Biochemist: The target is the bacterial ribosome-associated translation inhibitor RaiA: MKTDIRGVKKLISPAIREHAKRRIHFALGRFEDRILSLTLRLSDPNGPRGGKDKCCKIEAKLRGPSALFVEETGADLYAAIDLAVERLGHAIRRHVEKRKDVPRRAQPVFGWANLRE

The starting antibody Fv, numbered sequentially along each chain, is: VH: QVQLQESGPGLVKPSETLSLTCTVSGGSIRGYFWNWIRQPPGKGLEWIGYVLSSGFTVYNPSLKSRVSVSVDTSKNQFSLNLGSVTAADTAVYYCARFSFSYSPPSGSGYSVYLAYWGQGTLVTVSS VL: QSALTQPASVSGSPGQSITISCTGTSSEDVDIDVVSWYQQHPGKAPKLMIYDASKRPSGVSNRFSGSKSGNTASLTISGLQAEDEADYYCSSLDRDLEYVFGGGTKLTVL

Here is the predicted structure of the unmutated complex.
């Protein structure tokens, strides 16, 4: 899957890139065959004023002309990235399960439903 | 039902490379994180690293300079290489698979756990 | 130096309840809300007993329960039996997405 991290250069350190990469691969790597691209947009709307205002926006373009969008804020970019990637991972998992149309008539469904791998 | 089995030499000489393979049966290696864990005799569990079928890896920082984990999707296997071994690397080595929770507690980060383990294999480092 | 601290040992008599603690250290960010617990008998692979702090997989006795409070997760075994004598490990991911085991607790049934 193609990943692009955008934002003001001063916000995007090598440490931030490595952090984002690890989070993305952990949360989304299982679905890489379904993801065409990810675009992360990092910003600090309040700048030097501070506060809980660091922002991470992620757009995921999925196979089957779908897109998902998340936006999270945090006290620092690491926190904003963590929240955004986590919510995107959950959203993509639900999208993938919906696309499969969990077999309503599949047999035997109940045997494995109690302990998902 | 997914099953994991470790294989490899039970004796390795100091300074050489410890090499183990985990064979996965009853399920595909794709779409999961595969772990190596070790346990020195009489001691606790130590996580070594995990790998995704794409080749993405994360390692225990204390072992990172000597460790490599890889996947062979065509053989449904993943492998451990640990270089420059000493007697301190004598342990039972386990392979195991992460499972993800579908309903993690609110406000939690990532929810993973190890429901599937190999039986373990003892590797002794000795002259 | 694990980011998860467990007592080295605990003991109890048959029929009693015992609790094993697992505390995250302030120097490492470990999510106690998603702690897992493993039971290990000598010579055997670990067995998952609890995940997500309090959830019990199929096939695990309801005598095993998990809870959390503050930065401490707990495993409680009620109606203690001789077969419960084993080593118990807690685990979770840390902030860097590296997997961490507690040091382990030896449970002795008197």
């Amino acid at each position: 899957m193609k990943t692009d991290i955008r934002g003001v250069k001063k916000l995007i350190s090598p440490a931030i890139r490595e952090h984002a990469k690890r989070r993305i691969h952990f949360a989304l790597g299982r679905f890489e065959d379904r993801i065409l691209s990810l675009t992360l947009r990092l910003s600090d709307p309040n700048g030097p004023r501070g506060g809980k205002d660091k922002c991470c926006k992620i757009e995921a373009k999925l196979r089957g002309p779908s897109a998902l969008f998340v936006e999270e804020t945090g006290a620092d970019l690491y926190a904003a990235i963590d929240l955004a990637v986590e919510r995107l991972g959950h959203a993509i998992r639900r999208h993938v399960e919906k696309r499969k149309d969990v077999p309503r008539r599949a047999q035997p469904v109940f045997g494995w439903a109690n302990l998902r791998e | 039902q997914v099953q994991l089995q470790e294989s490899g030499p039970g004796l390795v000489k100091p300074s050489e490379t410890l090499s183990l393979t985990c064979t996965v049966s009853g399920g595909s290696i794709r779409g999961y994180f595969w772990n190596w864990i070790r346990q020195p005799p009489g001691k606790g569990l130590e996580w070594i690293g995990y790998v995704l079928s794409s080749g993405f890896t994360v390692y225990n920082p204390s072992l990172k300079s000597r460790v490599s984990v890889s996947v062979d999707t065509s053989k449904n296997q993943f492998s451990l290489n640990l270089g420059s071994v000493t007697a301190a690397d004598t342990a039972v080595y386990y392979c195991a698979r992460f499972s993800f929770s579908y309903s993690p507690p609110s406000g939690s980060g990532y929810s993973v756990y190890l429901a599937y383990w190999g039986q373990g294999t003892l590797v002794t480092v000795s002259s | 130096q694990s980011a998860l601290t467990q007592p080295a040992s605990v003991s109890g008599s048959p029929g009693q309840s015992i609790t094993i603690s697992c505390t995250g250290t302030s120097s490492e960010d470990v999510d106690i809300d998603v702690v897992s617990w493993y039971q290990q008998h000598p010579g055997k692979a670990p067995k998952l007993m609890i995940y997500d702090a309090s959830k019990r997989p199929s096939g695990v006795s309801n005598r095993f329960s998990g809870s959390k409070s503050g930065n401490t997760a707990s495993l409680t075994i009620s109606g203690l039996q001789a077969e419960d004598e084993a080593d118990y490990y807690c685990s979770s991911l840390d902030r860097d997405l590296e997997y961490v085991f507690g040091g382990g607790t030896k449970l002795t049934v008197l």

Every structure and outcome here is computed, and nothing is measured. What does VH G31D/L52S do?

Structural biologist: Computed binding goes down sharply. In the starting design, our template, VH Gly31 grazes target Arg30 and VH Leu52 rests against target Gly29. The variant cannot be placed reliably, so its contacts are unknown. Glycine leaves the target backbone exposed, and losing the leucine that covers it may be costly.

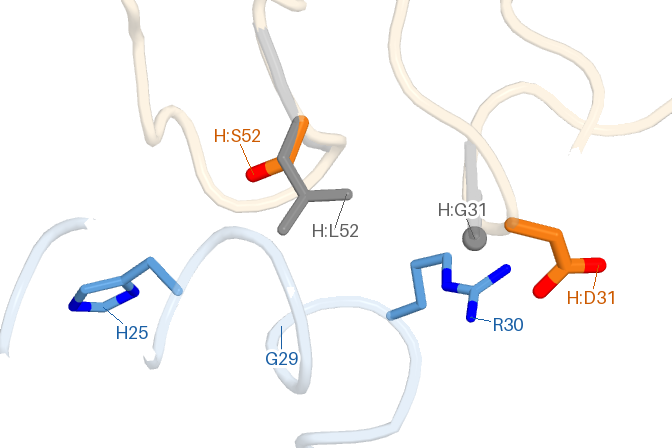
VH G31D/L52S overlaid on the template pose near target His25, Gly29 and Arg30, with old side chains gray, new ones orange and target residues blue. Each close-up shows one of several predicted models, with close polar atoms joined by dashes; a bond that most other predictions lack is treated as absent in the text.

Biochemist: What about VH Y32W/Y50E?

Structural biologist: It ranks far worse, with no dependable pose. VH Tyr32 only brushes target Glu117, whereas VH Tyr50 lies against target Phe26. A charged glutamate is probably a poor neighbor for that nonpolar ring, though the larger tryptophan could also matter.

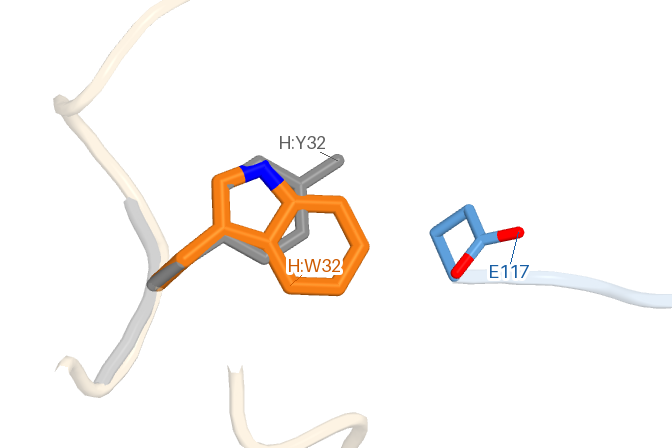
VH Y32W overlaid on the template pose beside target Glu117.

Biochemist: And VH F33H/V58L?

Structural biologist: Predicted affinity rises, and this becomes the template. VH Phe33 packs against target Phe26 and Arg30; histidine instead hydrogen-bonds to the backbone of target His25 and Phe26 and covers Gly29. A polar ring plausibly suits that accessible backbone. VH Leu58 keeps valine's contact with target Arg22. Elsewhere, VH Arg30 gains a salt bridge to target Asp33, and VH Leu52 reaches target His25 and Glu32, while VH Phe56 leaves target Arg22. Neither replacement can take sole credit.

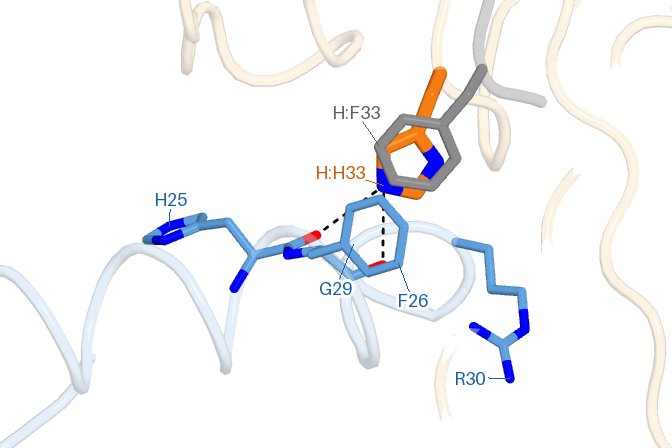
VH F33H with target His25, Phe26, Gly29 and Arg30.

Biochemist: How does VH S28R/L52N/S108T compare?

Structural biologist: It is predicted to diminish binding. VH Asn52 trades leucine's packing against target His25, Gly29 and Glu32 for a hydrogen bond to the His25 backbone. The pose shifts, and VH His33 loses its own bond there, so the trade may be a poor one. VH position 28 has no stable contact either way, and VH Thr108 loses serine's faint touch on target Glu86.

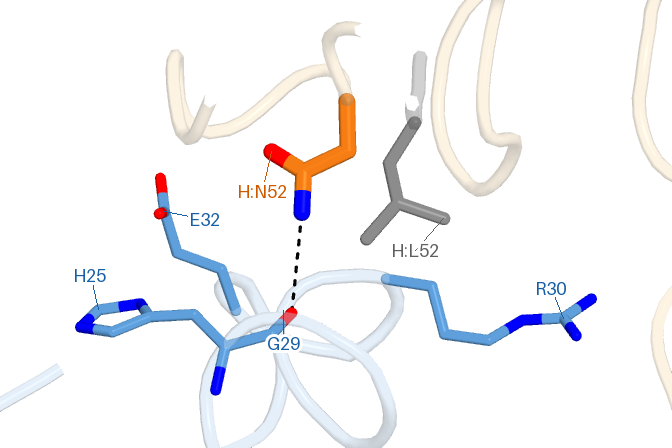
VH L52N with target His25, Gly29, Arg30 and Glu32.

Biochemist: What happens with VH H33F/Y102F/V112I?

Structural biologist: Predicted affinity falls steeply. Restoring VH Phe33 removes histidine's backbone hydrogen bonds. VH Tyr102 hydrogen-bonds to target Arg30 and leans on Arg30 and Arg93; phenylalanine, lacking the hydroxyl, sits against target Ala27, Gly89 and His90 in a shifted pose. VH Ile112 meets target Phe26 as valine does. The lost hydrogen bonds are a plausible cause.

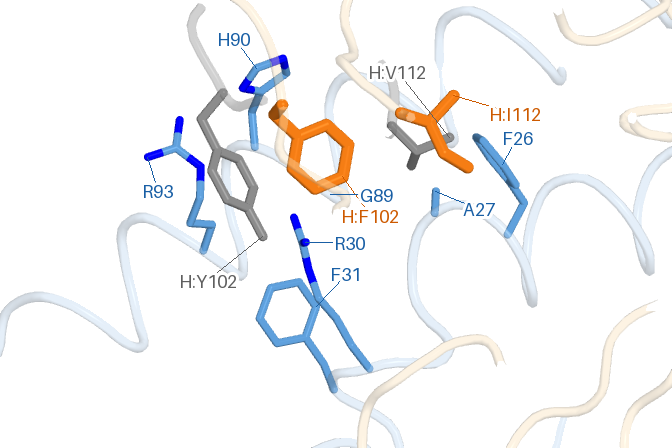
VH Y102F/V112I with target Phe26, Ala27, Arg30, Gly89, His90 and Arg93.

Biochemist: And VH G31A/H33Q/Y102I?

Structural biologist: That is predicted to be very harmful, and no trustworthy pose emerges. Alanine adds bulk where VH Gly31 skims target Arg30. Flexible glutamine may not reproduce the backbone bonds of VH His33, and isoleucine cannot make the side-chain hydrogen bond of VH Tyr102.

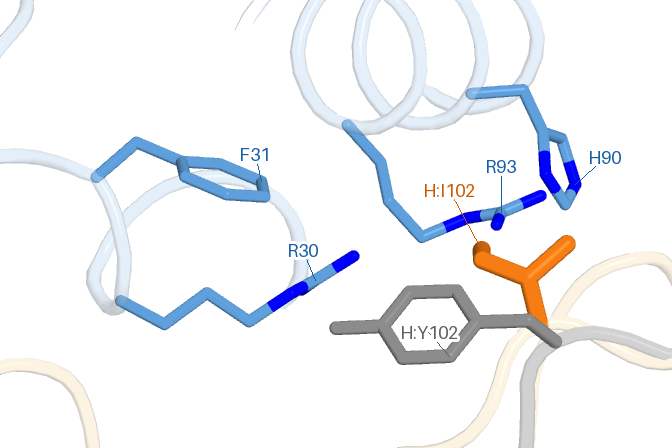
VH Y102I overlaid on the template pose near target Arg30, Phe31, His90 and Arg93.

Biochemist: Where does VH L52G/S54K/Y110V rank?

Structural biologist: Far worse than the template. Its placement is uncertain, so I can only reason from the old contacts. Glycine removes the packing side chain of VH Leu52, and valine offers less surface than VH Tyr110 spreads over target Phe26 and Ala27. VH Ser54 hydrogen-bonds to target Glu32; lysine has a complementary charge but may be too long.

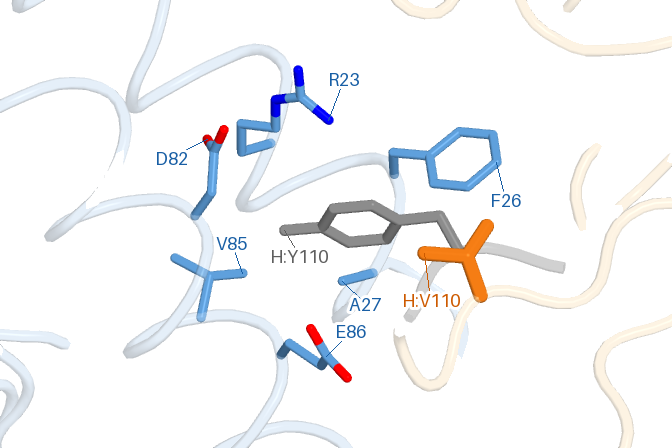
VH Y110V overlaid on the template pose near target Arg23, Phe26, Ala27 and Glu86.

Biochemist: What about VH Y50Q/Y102E with VL L93Y?

Structural biologist: Computed binding goes down a long way, without a settled pose. VH Tyr50 only grazes target His25 and Phe26 in this template, but VL Leu93 packs against Phe26, where tyrosine might crowd. Glutamate at VH 102 looks suited to target Arg30 and Arg93, yet any attraction fails to rescue this combination.

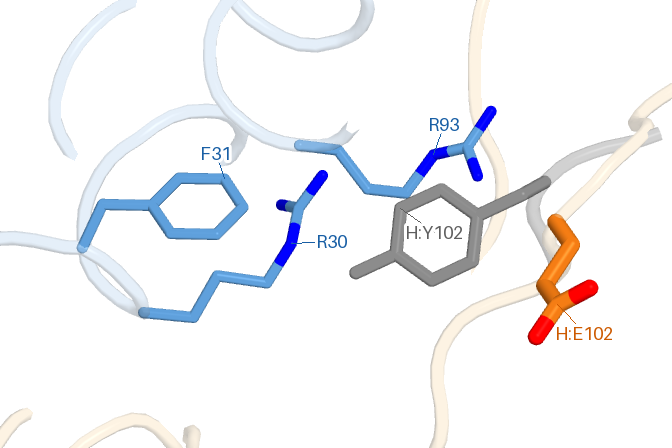
VH Y102E overlaid on the template pose near target Arg30, Phe31 and Arg93.

Biochemist: And VH Y50F/F56P?

Structural biologist: The pair is predicted to diminish binding greatly, leaving the new contacts unresolved. VH position 50 loses just a hydroxyl. Proline removes the ring that VH Phe56 lays against target His25 and restricts the backbone, which could distort the loop.

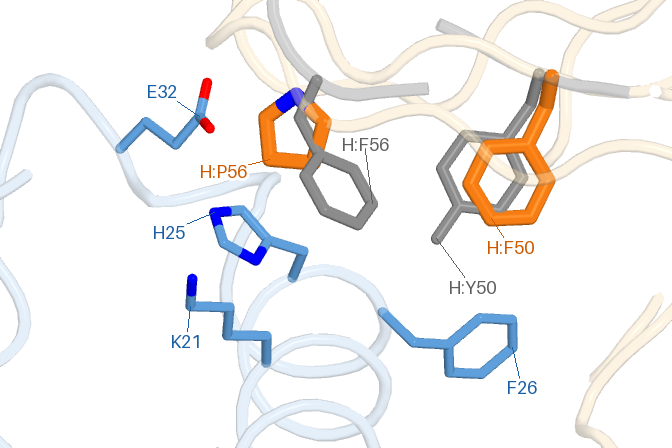
VH Y50F/F56P overlaid on the template pose near target Lys21, His25, Phe26 and Glu32.

Biochemist: How does VH S54Q with VL L97Y fare?

Structural biologist: It ranks much worse and has no reliable pose. VL Leu97 nestles among target Arg22, Arg23 and Phe26, where it can meet both the ring and the arginines' nonpolar stems. Tyrosine may not fit there, and glutamine may overshoot the bond from VH Ser54 to target Glu32.

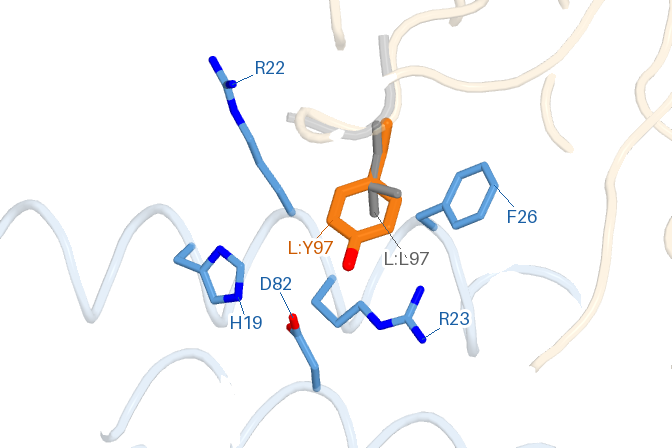
VL L97Y with target His19, Arg22, Arg23, Phe26 and Asp82.

Biochemist: What does VH I29L/P105S with VL D94N do?

Structural biologist: It is predicted to boost binding and becomes the template. None of these positions holds a steady target contact before or after, so direct contacts don't explain it. The pose shifts: VH Phe100 and Tyr102 gain contacts with target Ala27, while VH His33 loses its bond to target His25 and its packing on Gly29. An indirect effect on loop shape is possible.

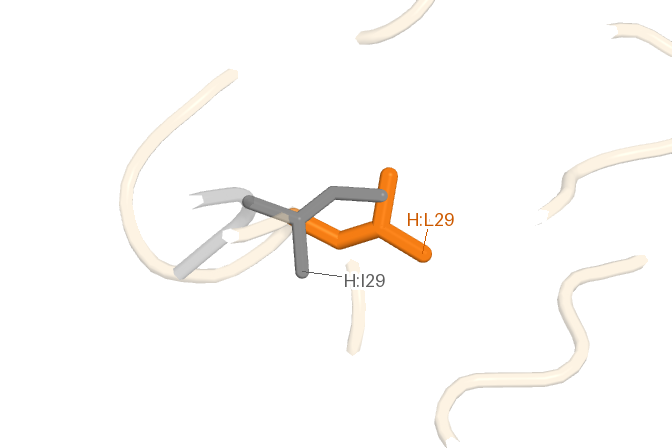
VH I29L, with no target residue close enough to draw.

Biochemist: And VH S53Y/Y102V with VL L93F?

Structural biologist: Predicted affinity falls a great deal, and the pose is undetermined. In the template, VH Tyr102 hydrogen-bonds to the backbone of target Ala27 and touches Phe31, Gly89, His90 and Arg93, a span valine is unlikely to cover. The other replacements add rings where VH Ser53 brushes target Glu32 and VL Leu93 meets target Phe26, possibly crowding both.

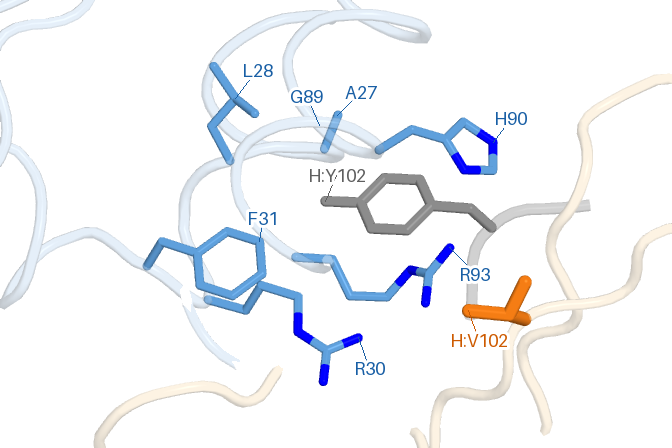
VH Y102V overlaid on the template pose near target Ala27, Phe31, Gly89, His90 and Arg93.

Biochemist: What about VH V112P with VL L93V?

Structural biologist: Computed binding goes up, making this the template. Both positions contact target Phe26 before and after, and these compact nonpolar residues may let its ring settle differently. As the pose moves, VH His33 regains target Gly29 and its bond to the His25 backbone but loses the one to Phe26. VH Leu52 also returns to target Gly29.

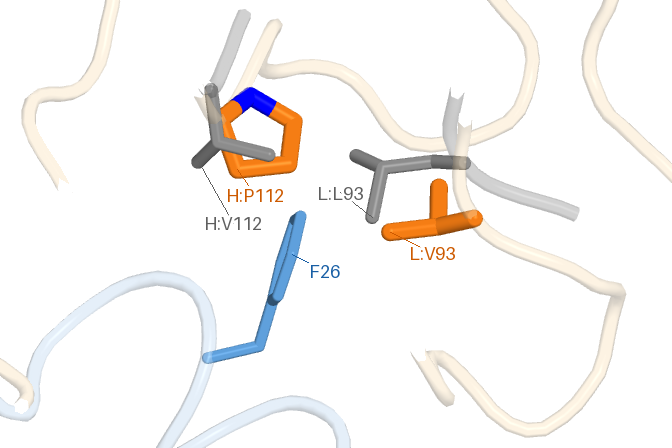
VH V112P and VL L93V with target Phe26.

Biochemist: How does VH Y32F/Y102D/G107S compare?

Structural biologist: It is predicted to be harmless but no real help, so the template stays. VH Tyr102 now lies against target Glu86 and His90; aspartate hydrogen-bonds to His90 and forms a salt bridge with Arg93. VH Phe32 loses a faint contact with target Arg30, and VH position 107 grazes target Glu86 instead of Arg23. VH Ser108 lets go of target Arg23 and Phe26, perhaps offsetting the gains.

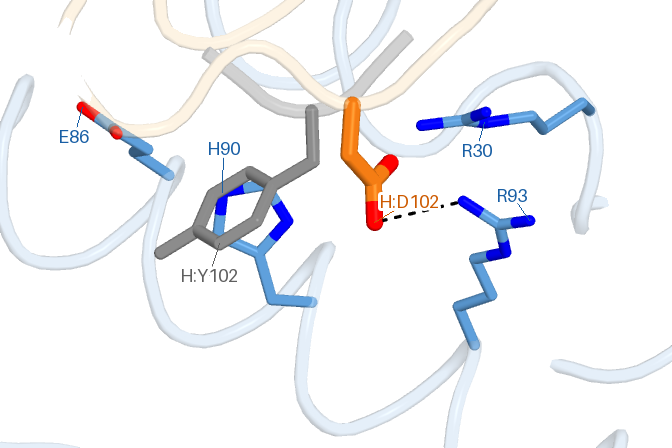
VH Y102D with target Arg30, Glu86, His90 and Arg93.

Biochemist: And VH L52Y/Y102N with VL D96E?

Structural biologist: That ranks far worse, with no credible pose. Tyrosine may be too bulky where VH Leu52 fits against target His25, Gly29 and Glu32. Asparagine at VH 102 offers neither tyrosine's ring nor aspartate's charge. VL Asp96 makes a backbone hydrogen bond to target Arg22, which glutamate could in principle keep.

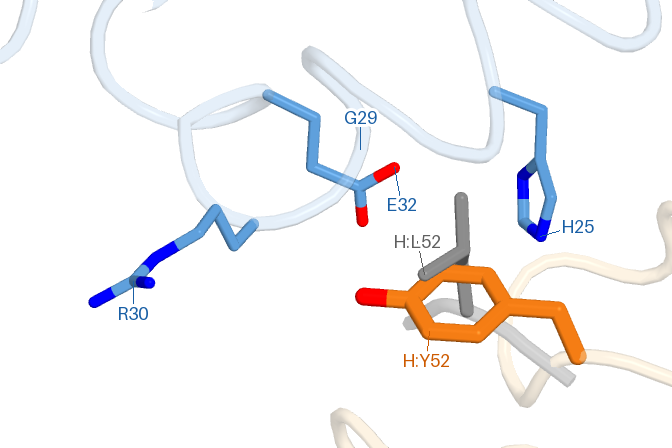
VH L52Y with target His25, Gly29, Arg30 and Glu32.

Biochemist: Which design ranks best overall?

Structural biologist: The one carrying VH I29L/F33H/V58L/P105S/V112P and VL L93V/D94N. Its predicted binding is far better than the start's, and its interface is modelled with confidence: VH: QVQLQESGPGLVKPSETLSLTCTVSGGSLRGYHWNWIRQPPGKGLEWIGYVLSSGFTLYNPSLKSRVSVSVDTSKNQFSLNLGSVTAADTAVYYCARFSFSYSPSSGSGYSPYLAYWGQGTLVTVSS VL: QSALTQPASVSGSPGQSITISCTGTSSEDVDIDVVSWYQQHPGKAPKLMIYDASKRPSGVSNRFSGSKSGNTASLTISGLQAEDEADYYCSSVNRDLEYVFGGGTKLTVL

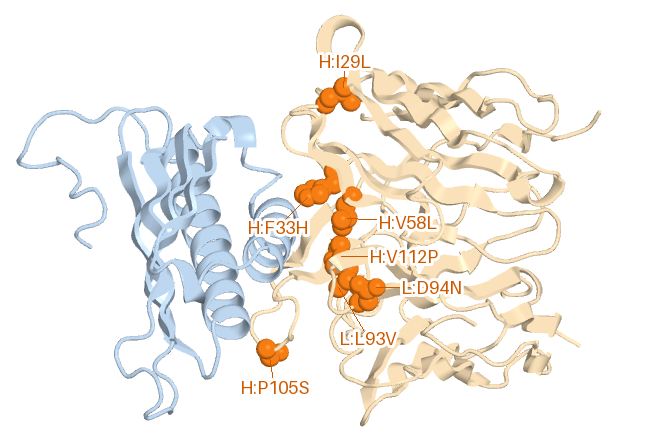
The final complex, with the target pale blue, the binder pale orange and side chains that differ from the start as orange spheres.

Biochemist: So what does this target want from a binder?

Structural biologist: The predictions favor a nonpolar enclosure for target Phe26, built from aromatic VH Phe100 and Tyr110 together with compact VH Pro112, VL Val93 and VL Leu97. Around target His25 and Gly29, they favor hydrogen-bonding histidine at VH 33, leucine at VH 52 and a ring at VH 56. Small polar VH Ser53 and Ser54 serve target Glu32, while VH Leu58 and acidic VL Glu98 hold target Arg22.

Since replacements always come in groups, the warnings are inferences. The predictions disfavor aromatics at VL 93 or 97, and every variant replacing VH Tyr50 or Leu52 ranks worse. At VH 102, only aspartate appears in a variant that keeps pace with tyrosine, and even its new salt bridge brings no net predicted gain. Overall, they favor modest adjustments that preserve the packing around target Phe26 and hydrogen bonding to the neighboring backbone.